Side-chain edits to a minibinder against a Paenibacillus DUF2564 domain-containing protein

The target, a DUF2564 domain-containing protein from Paenibacillus, had the sequence: MKHDHSSLQSFTTVAQASNSVKKLHHAVSQAMSHPTPDMLDQANKRLLRAENAVAVARQQLNYSGTEFAEEILSEEKERLTSLHASLASKKPEDN

The starting design, an 85-residue minibinder, had the sequence: MTLEEFEKIVDEAIEEAKGKTEEEQEEIRLKLGKIIEEEAKKDPEGRKEKIFFFIIQIIAIPFDILEKHKKRLLKLYRKYVLGID

Structure prediction before any mutation:
């Protein structure tokens, strides 16, 4: 059978996506507060995990029902991208 | 309940969450999720799973994010709980 089901697995998948964007938000916020290579690396890893988890949930739910997690993922990705750009542009005179 | 009434409840939850630990904020989000679940019982359609998906996301999403995305949160409540697109 294919994965077209409204089962316990679908609830678990949504929970995994939601937790992933929560962890991503935390990691991005930490990196913004203390932009060290380790914090940036953790945020990048969390972004990849969150992108994968949200993509799985979105596809499994037939592209409806995970819009909030999708919105948050997009926002956090923009925040992290802006952080990287900021650090690359003005690296000599950091705070 | 109306969208305006729900917005007030969300605003109160956001204000209550200020200065709280993540664990305390999670408890406030759980209460918000329960309110949404109770409202869903008033109009039980075949969207019950989508409402639970919505609740799961609210419980997991930190309040500083919820505050920034309040408009989306209200739009999704209108869509899934009130059934108005």
């Amino acid at each position: 059978m294919k994965h077209d089901h409204s089962s316990l697995q679908s609830f678990t998948t949504v929970a995994q996506a939601s937790n992933s964007v929560k962890k991503l938000h935390h990691a991005v916020s930490q990196a913004m507060s203390h932009p060290t290579p380790d914090m940036l690396d953790q945020a990048n890893k969390r972004l990849l995990r969150a992108e994968n988890a949200v993509a799985v949930a979105r596809q499994q739910l037939n592209y409806s029902g995970t819009e909030f997690a999708e919105e948050i993922l997009s926002e956090e990705k923009e925040r992290l991208t802006s952080l990287h750009a900021s650090l690359a542009s003005k690296k000599p005179e950091d705070n | 309940m109306t969208l305006e009434e729900f917005e007030k409840i969300v605003d109160e939850a956001i204000e209550e969450a200020k200065g709280k630990t993540e664990e305390e904020q999670e408890e406030i989000r759980l209460k918000l999720g329960k309110i949404i679940e109770e409202e869903a019982k008033k109009d039980p359609e075949g969207r019950k799973e989508k409402i639970f998906f919505f609740i799961i996301q609210i419980i997991a999403i930190p309040f500083d994010i919820l505050e920034k995305h309040k408009k989306r949160l209200l739009k999704l409540y209108r869509k899934y709980v009130l059934g108005i697109d």

The site comprised a target helix bearing Phe11, Val14, Ser18, Lys22 and His25, a loop from Ser64 to Thr66, and the following helix bearing Glu67, Phe68, Glu71 and Ile72. The binder faced it with helices 3 and 4 and their connecting loop. All structures and binding effects described here were computed, and would need confirming by experiment.

Design 1 introduced p.Gln57Gly into the starting binder, the current lead, and its predicted hold on the target was looser. Binder Gln57, in helix 3, had hydrogen-bonded to the backbone of target Gly65, Phe68 and Ala69. Glycine had no side chain to make those bonds, and the variant could not be placed reliably.

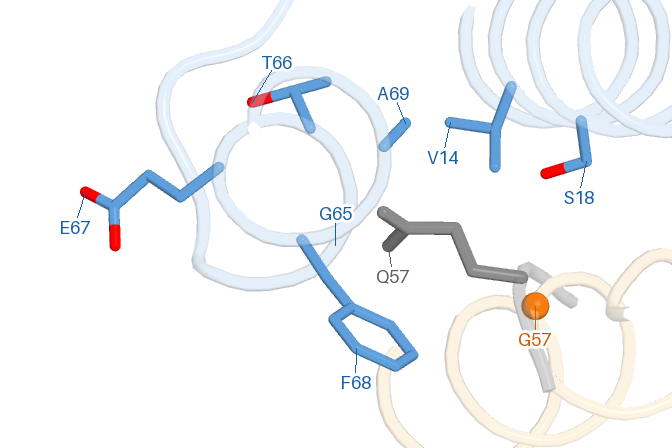
The p.Gln57Gly edit, with the old residue in gray, the new in orange, and target residues including Gly65, Phe68 and Ala69 in blue. Here and below, any dashes link polar atoms that lie close in one sampled model; the text counts only contacts that most of the models share.

In design 2, the computed effect of p.Gln57Phe on binding was detrimental. No dependable complex emerged, but an aromatic ring could not have reproduced the amide's hydrogen bonds to the target backbone.

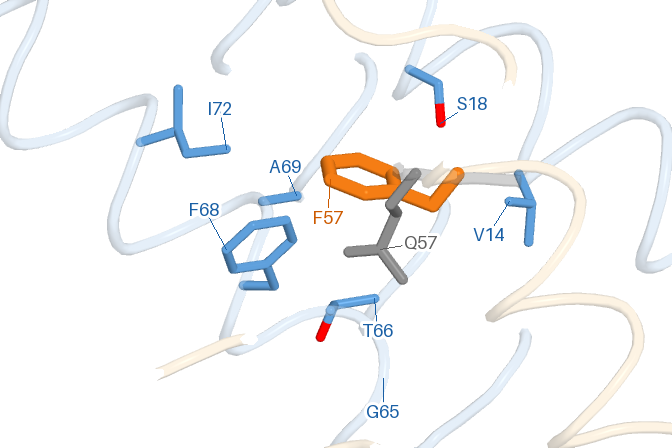
The p.Gln57Phe edit with target Val14, Phe68 and Ile72.

Design 3 paired p.Lys50Tyr with p.Leu73Trp, and predicted binding worsened. Binder Lys50, in helix 3, had hydrogen-bonded to target Leu61 and Ser64, while binder Leu73, in helix 4, had rested against target Phe68. The new arrangement was uncertain, and either bulky replacement could have been responsible.

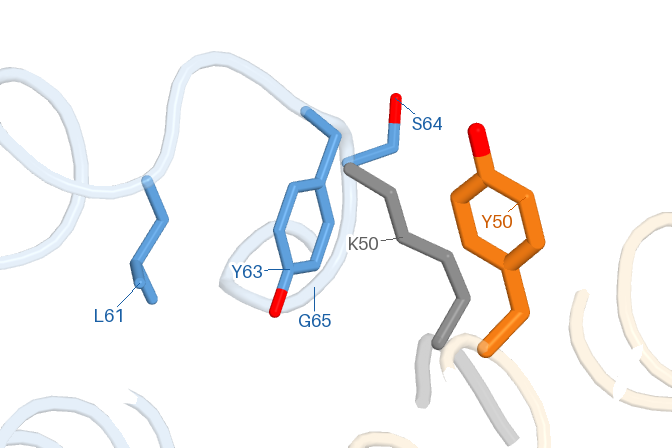
The p.Lys50Tyr edit with target Leu61, Tyr63 and Ser64.

In design 4, p.Gln57Met was predicted to disfavor binding. Methionine offered roughly glutamine's reach but no hydrogen-bond donor. Although the binding mode was unresolved, this suggested that length alone was insufficient.

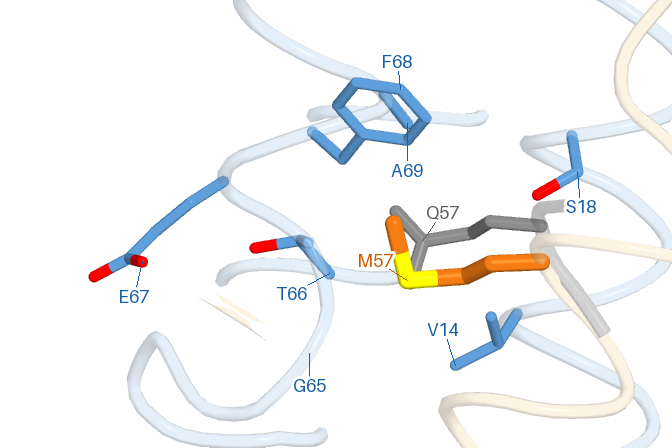
The p.Gln57Met edit with target Gly65, Thr66 and Phe68.

Judged against the current lead, design 5, carrying p.Tyr80Arg, had a looser predicted hold. Binder Tyr80, in helix 4, had hydrogen-bonded to target Ser64, Glu67 and the Gly65 backbone. Arginine might have paired with the glutamate, but apparently could not replace the ring and hydroxyl, and no reliable complex was obtained.

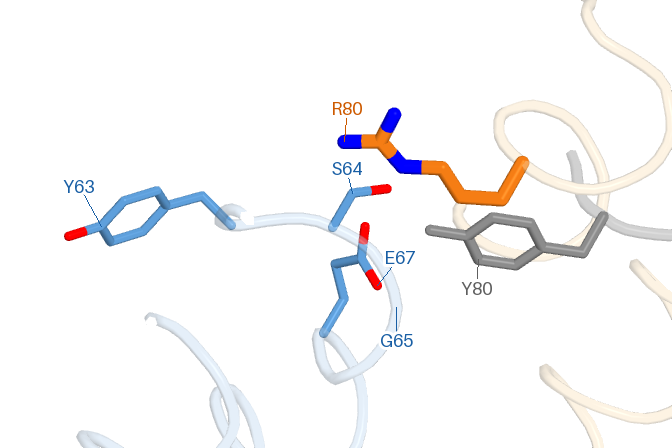
The p.Tyr80Arg variant laid onto the earlier pose, with target Ser64, Gly65 and Glu67.

In design 6, the joint effect of p.Gln57Phe and p.His69Phe on modelled binding was detrimental. Binder His69, in helix 4, had lain against target Phe68 and Ile72 and hydrogen-bonded to target Glu71. Both edits removed polar groups, but their shares were inseparable and the new contacts uncertain.

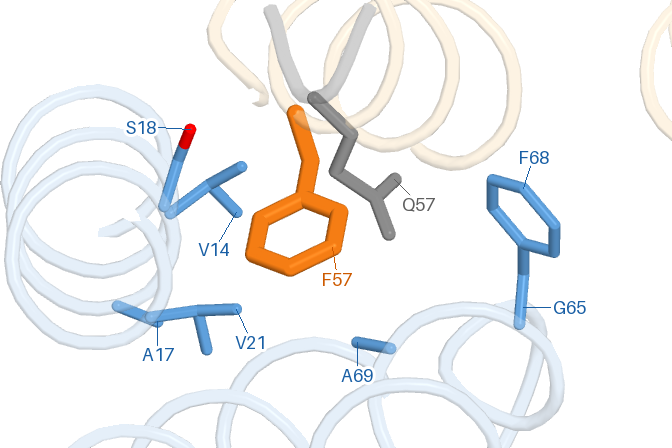
The p.Gln57Phe edit with target Val14, Ser18 and Phe68.

Design 7 carried p.Gln57Leu, and predicted binding worsened. This variant also lacked a well-defined position on the target. The result reinforced the inference that hydrophobic bulk could not replace glutamine's bonds to the target backbone.

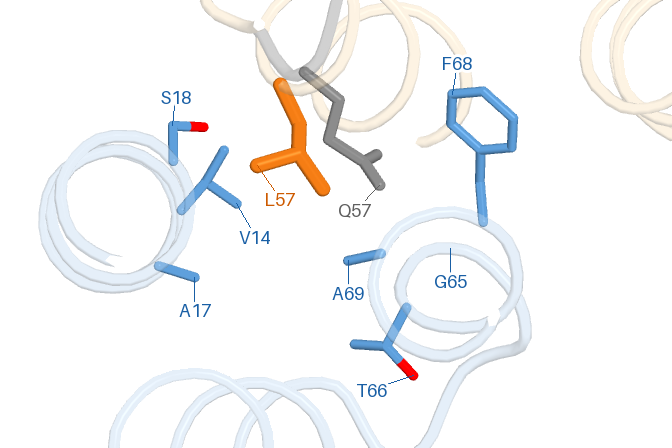
The p.Gln57Leu edit with target Val14, Gly65 and Phe68.

In design 8, p.Phe52Asn in helix 3 and p.Ile65Leu in helix 4 together favored predicted binding. Binder Asn52 still touched target Phe11, and binder Leu65 still met target His25 and Ile72, so the contacts did not explain the gain. Both edits were carried forward in the current lead.

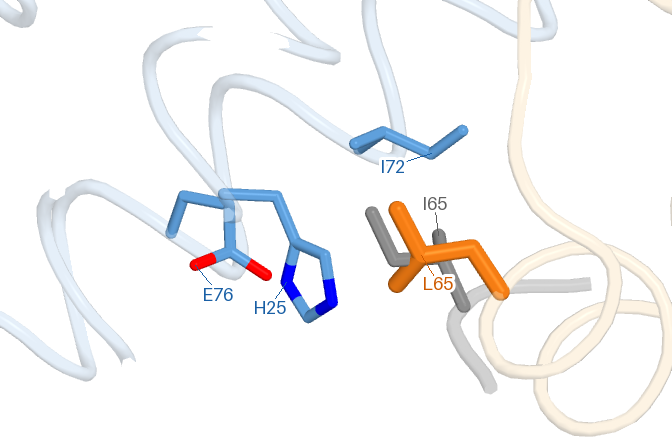
The p.Ile65Leu edit with target His25, Ile72 and Glu76.

Design 9 added p.Leu76Met, and its predicted hold was firmer than the current lead's. This helix 4 position stayed against target Glu67 and Phe68, where flexible, unbranched methionine may have fitted better. Binder Tyr80 gained packing against target Gly65, and binder Ile61 replaced Ala60 against target Ser18. The edit was kept.

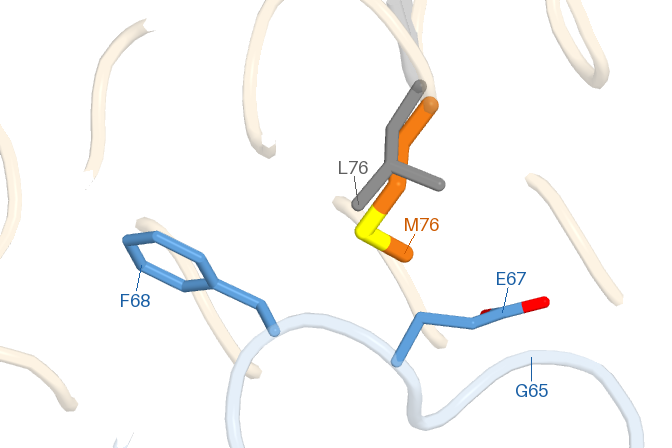
The p.Leu76Met edit with target Gly65, Glu67 and Phe68.

In design 10, the computed effect of p.Gln57Ser was strongly detrimental. Serine hydrogen-bonded to target Ser18 and still touched Phe68, but lost the bonds to the target backbone at Gly65, Phe68 and Ala69. With the earlier replacements, this implied that the position needed both reach and polarity.

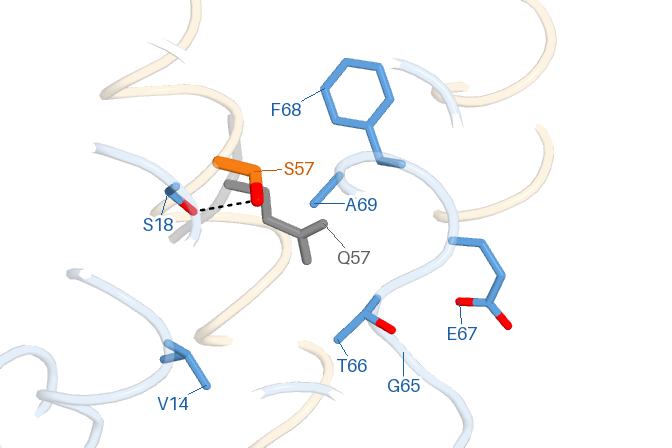
The p.Gln57Ser edit with target Ser18, Gly65 and Phe68.

Design 11 combined p.Ile56Tyr, p.Leu65Asn and p.His69Asn, and predicted binding worsened sharply. Binder Ile56, in helix 3, had nestled against target Phe11, Val14 and Ala15, while binder Leu65 and His69 had both covered target Ile72. Crowding at the first patch or lost coverage at the second was plausible, but no trustworthy structure distinguished them.

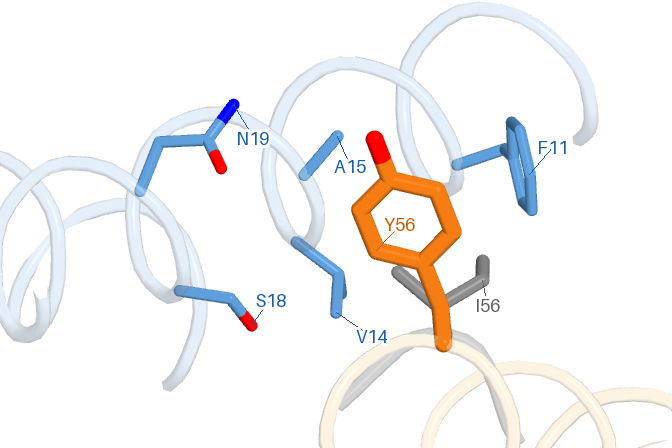
The p.Ile56Tyr edit with target Phe11, Val14 and Ala15.

In design 12, p.Ile61Phe within the binder's connecting loop favored predicted binding. The ring kept isoleucine's contacts with target Ser18, Phe68 and Ile72 and also reached Val21, Lys22 and Ala69, probably filling the largely hydrophobic space between the target helices. The backbone of binder Ala60 gained a hydrogen bond to target Lys22. This design became the current lead.

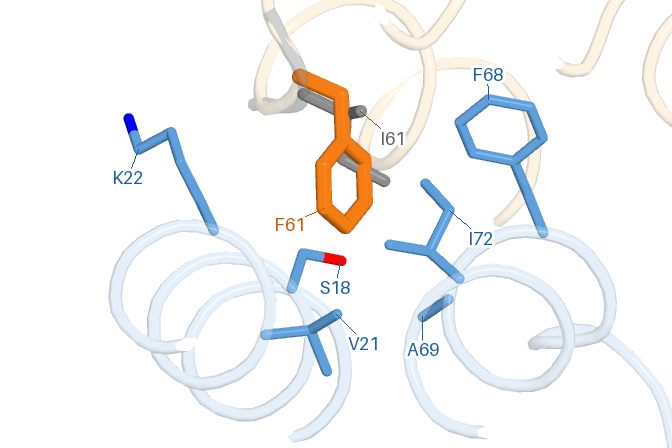
The p.Ile61Phe edit with target Ser18, Val21, Phe68 and Ile72.

Design 13 carried the reversion p.Leu65Ile, and its predicted hold was neither clearly firmer nor looser. Isoleucine kept the contacts with target His25 and Ile72 and added Phe68. The tie hinted that p.Phe52Asn had mattered more in design 8, although the surroundings had since changed. Binder Leu65 stayed.

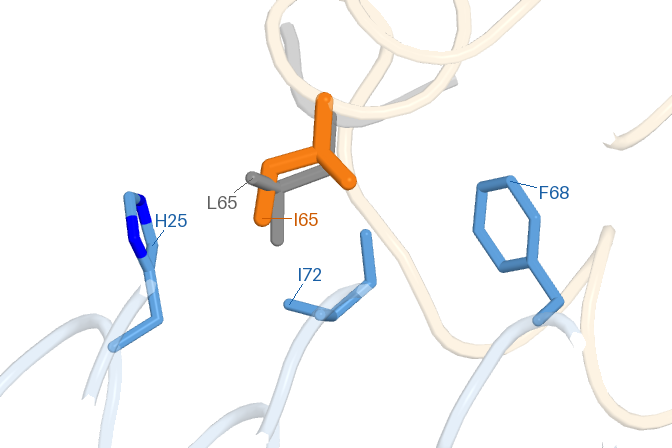
The p.Leu65Ile edit with target His25, Phe68 and Ile72.

In design 14, the combined effect of p.Gln57Val, p.Lys68Arg and p.Tyr80Thr on predicted binding was strongly detrimental. Binder Val57 lacked glutamine's bonds to the target backbone, and binder Thr80 made no lasting contact. Binder Arg68, in helix 4, kept a salt bridge to target Glu75 and added one to Glu76, but lay near the like-charged target Arg79. The losses around the target loop probably outweighed any gain, although no edit was isolated.

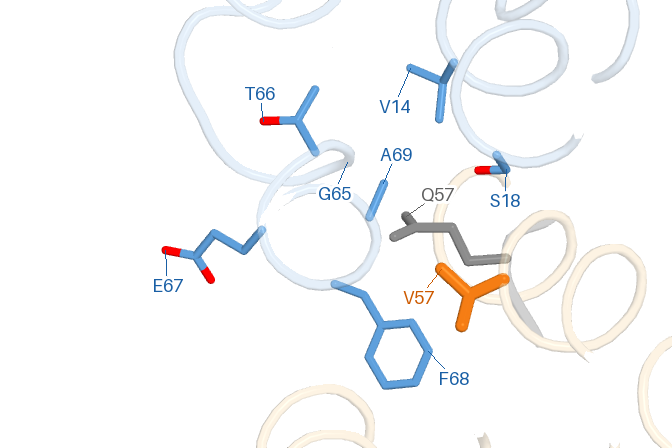
The p.Gln57Val edit with target Gly65, Phe68 and Ala69.

Design 15 brought together p.Lys50Arg, p.Phe61Thr and p.Lys68Gln, and modelled binding worsened greatly. Binder Arg50 lost lysine's bonds to the target backbone. Binder Thr61 hydrogen-bonded to target Ser18 but kept packing only with Phe68, and binder Gln68 traded the salt bridge to target Glu75 for a hydrogen bond to His25. The binder also shifted, with its Asn52 and Phe53 leaving target Phe11, so no single cause could be assigned.

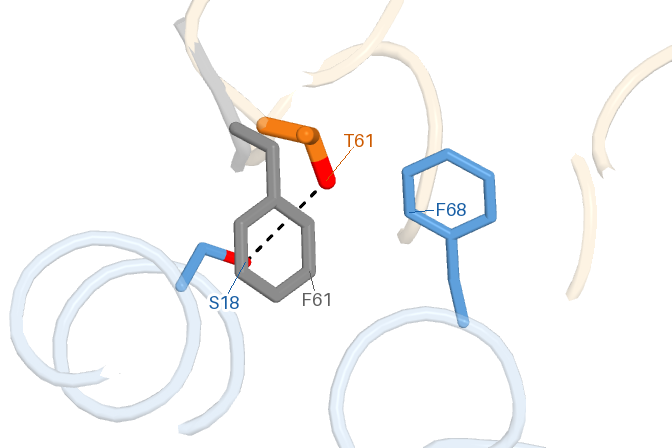
The p.Phe61Thr edit with target Ser18 and Phe68, the old binder laid onto the new pose.

In design 16, p.Lys50Leu strongly disfavored predicted binding. Lysine had hydrogen-bonded to the backbone of target Leu61 and Ser64, whereas leucine only grazed Ser64. Packing against target Phe11, Val14 and Glu67 also thinned elsewhere, suggesting that the lysine's amine helped seat the binder.

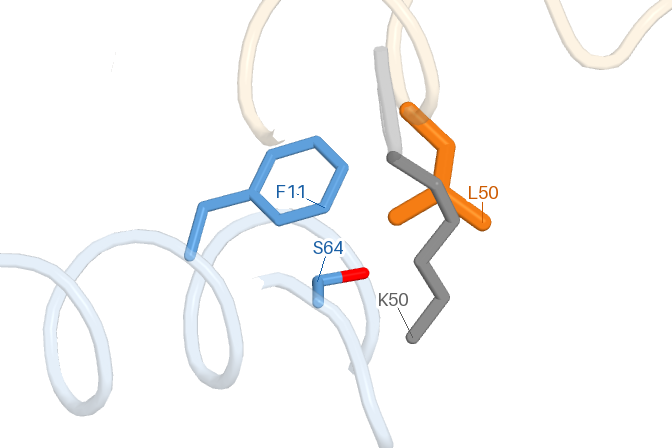
The p.Lys50Leu edit with target Phe11 and Ser64, the old binder laid onto the new pose.

Judged against the current lead, design 17, carrying p.Glu49His, had about the same predicted hold. Binder Glu49, in helix 3, had only brushed target Ser7, Ser10 and Phe11. Histidine hydrogen-bonded to target Ser7 and leaned on Phe11, but these contacts brought no evident benefit, and the edit was not kept.

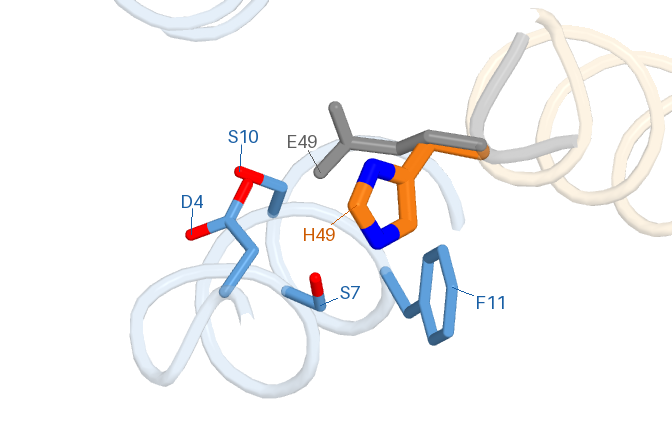
The p.Glu49His edit with target Asp4, Ser7 and Phe11.

In design 18, the computed effect of p.Glu45Lys, p.Glu49Lys and p.Lys68Asn was favorable. Binder Lys49 formed a salt bridge with target Asp4 and lay against target Ser7 and Phe11. Binder loop position 45 made no persistent contact before or after, and binder Asn68 gave up the salt bridge to target Glu75. The new charge pair was a plausible contributor, but was not tested alone. All three edits were kept.

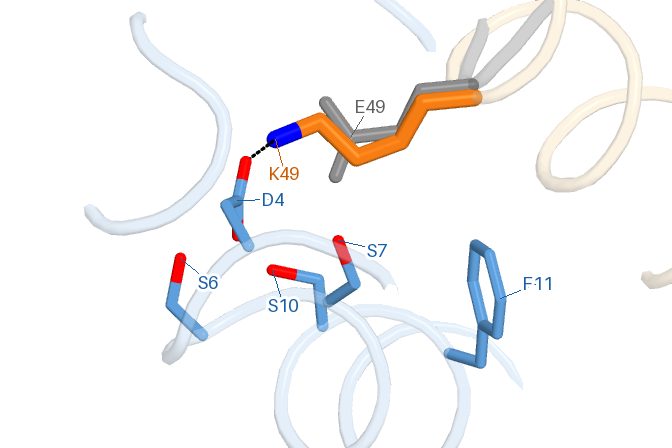
The p.Glu49Lys edit with target Asp4, Ser7 and Phe11.

Design 18 was the best overall, with a confidently modelled interface and far better predicted binding than the start. It carried p.Glu45Lys, p.Glu49Lys, p.Phe52Asn, p.Ile61Phe, p.Ile65Leu, p.Lys68Asn and p.Leu76Met, giving the sequence: MTLEEFEKIVDEAIEEAKGKTEEEQEEIRLKLGKIIEEEAKKDPKGRKKKINFFIIQIIAFPFDLLENHKKRLLKMYRKYVLGID

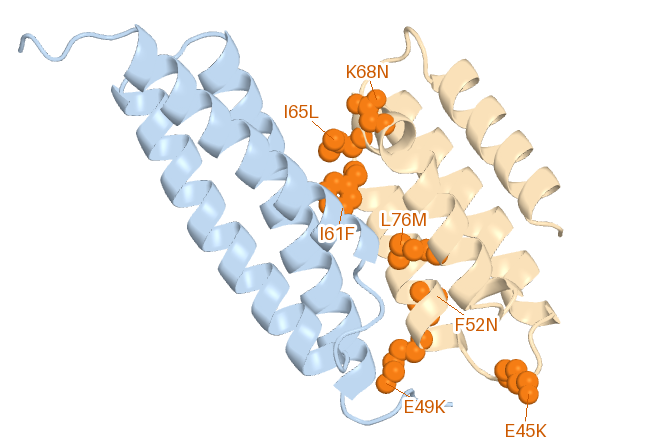
The whole final complex, with the target in pale blue, the binder in pale orange and side chains that differ from the start as orange spheres.

Overall, the predictions favored a binder that hydrogen-bonded to the backbone in and around the target's Ser64 to Thr66 loop, using lysine at binder position 50, glutamine at 57 and tyrosine at 80. Beside these anchors they favored hydrophobic cover for target Phe68 and Ile72, with phenylalanine at binder position 61, methionine at 76, and either leucine or isoleucine at 65. The best design also retained binder Phe53 and Ile56 over target Phe11 and Val14, and binder His69 and Leu73 against target Phe68, although none was edited alone. Its Lys49, Arg72 and Lys79 paired with target Asp4, Glu71 and Glu67, respectively.

The predictions disfavored nonpolar or shorter residues at binder position 57, leucine at 50 and arginine at 80, as well as combinations that put small polar residues at 61, 65, 69 or 80. New polar contacts elsewhere did not make up for losing the bonds to the target backbone.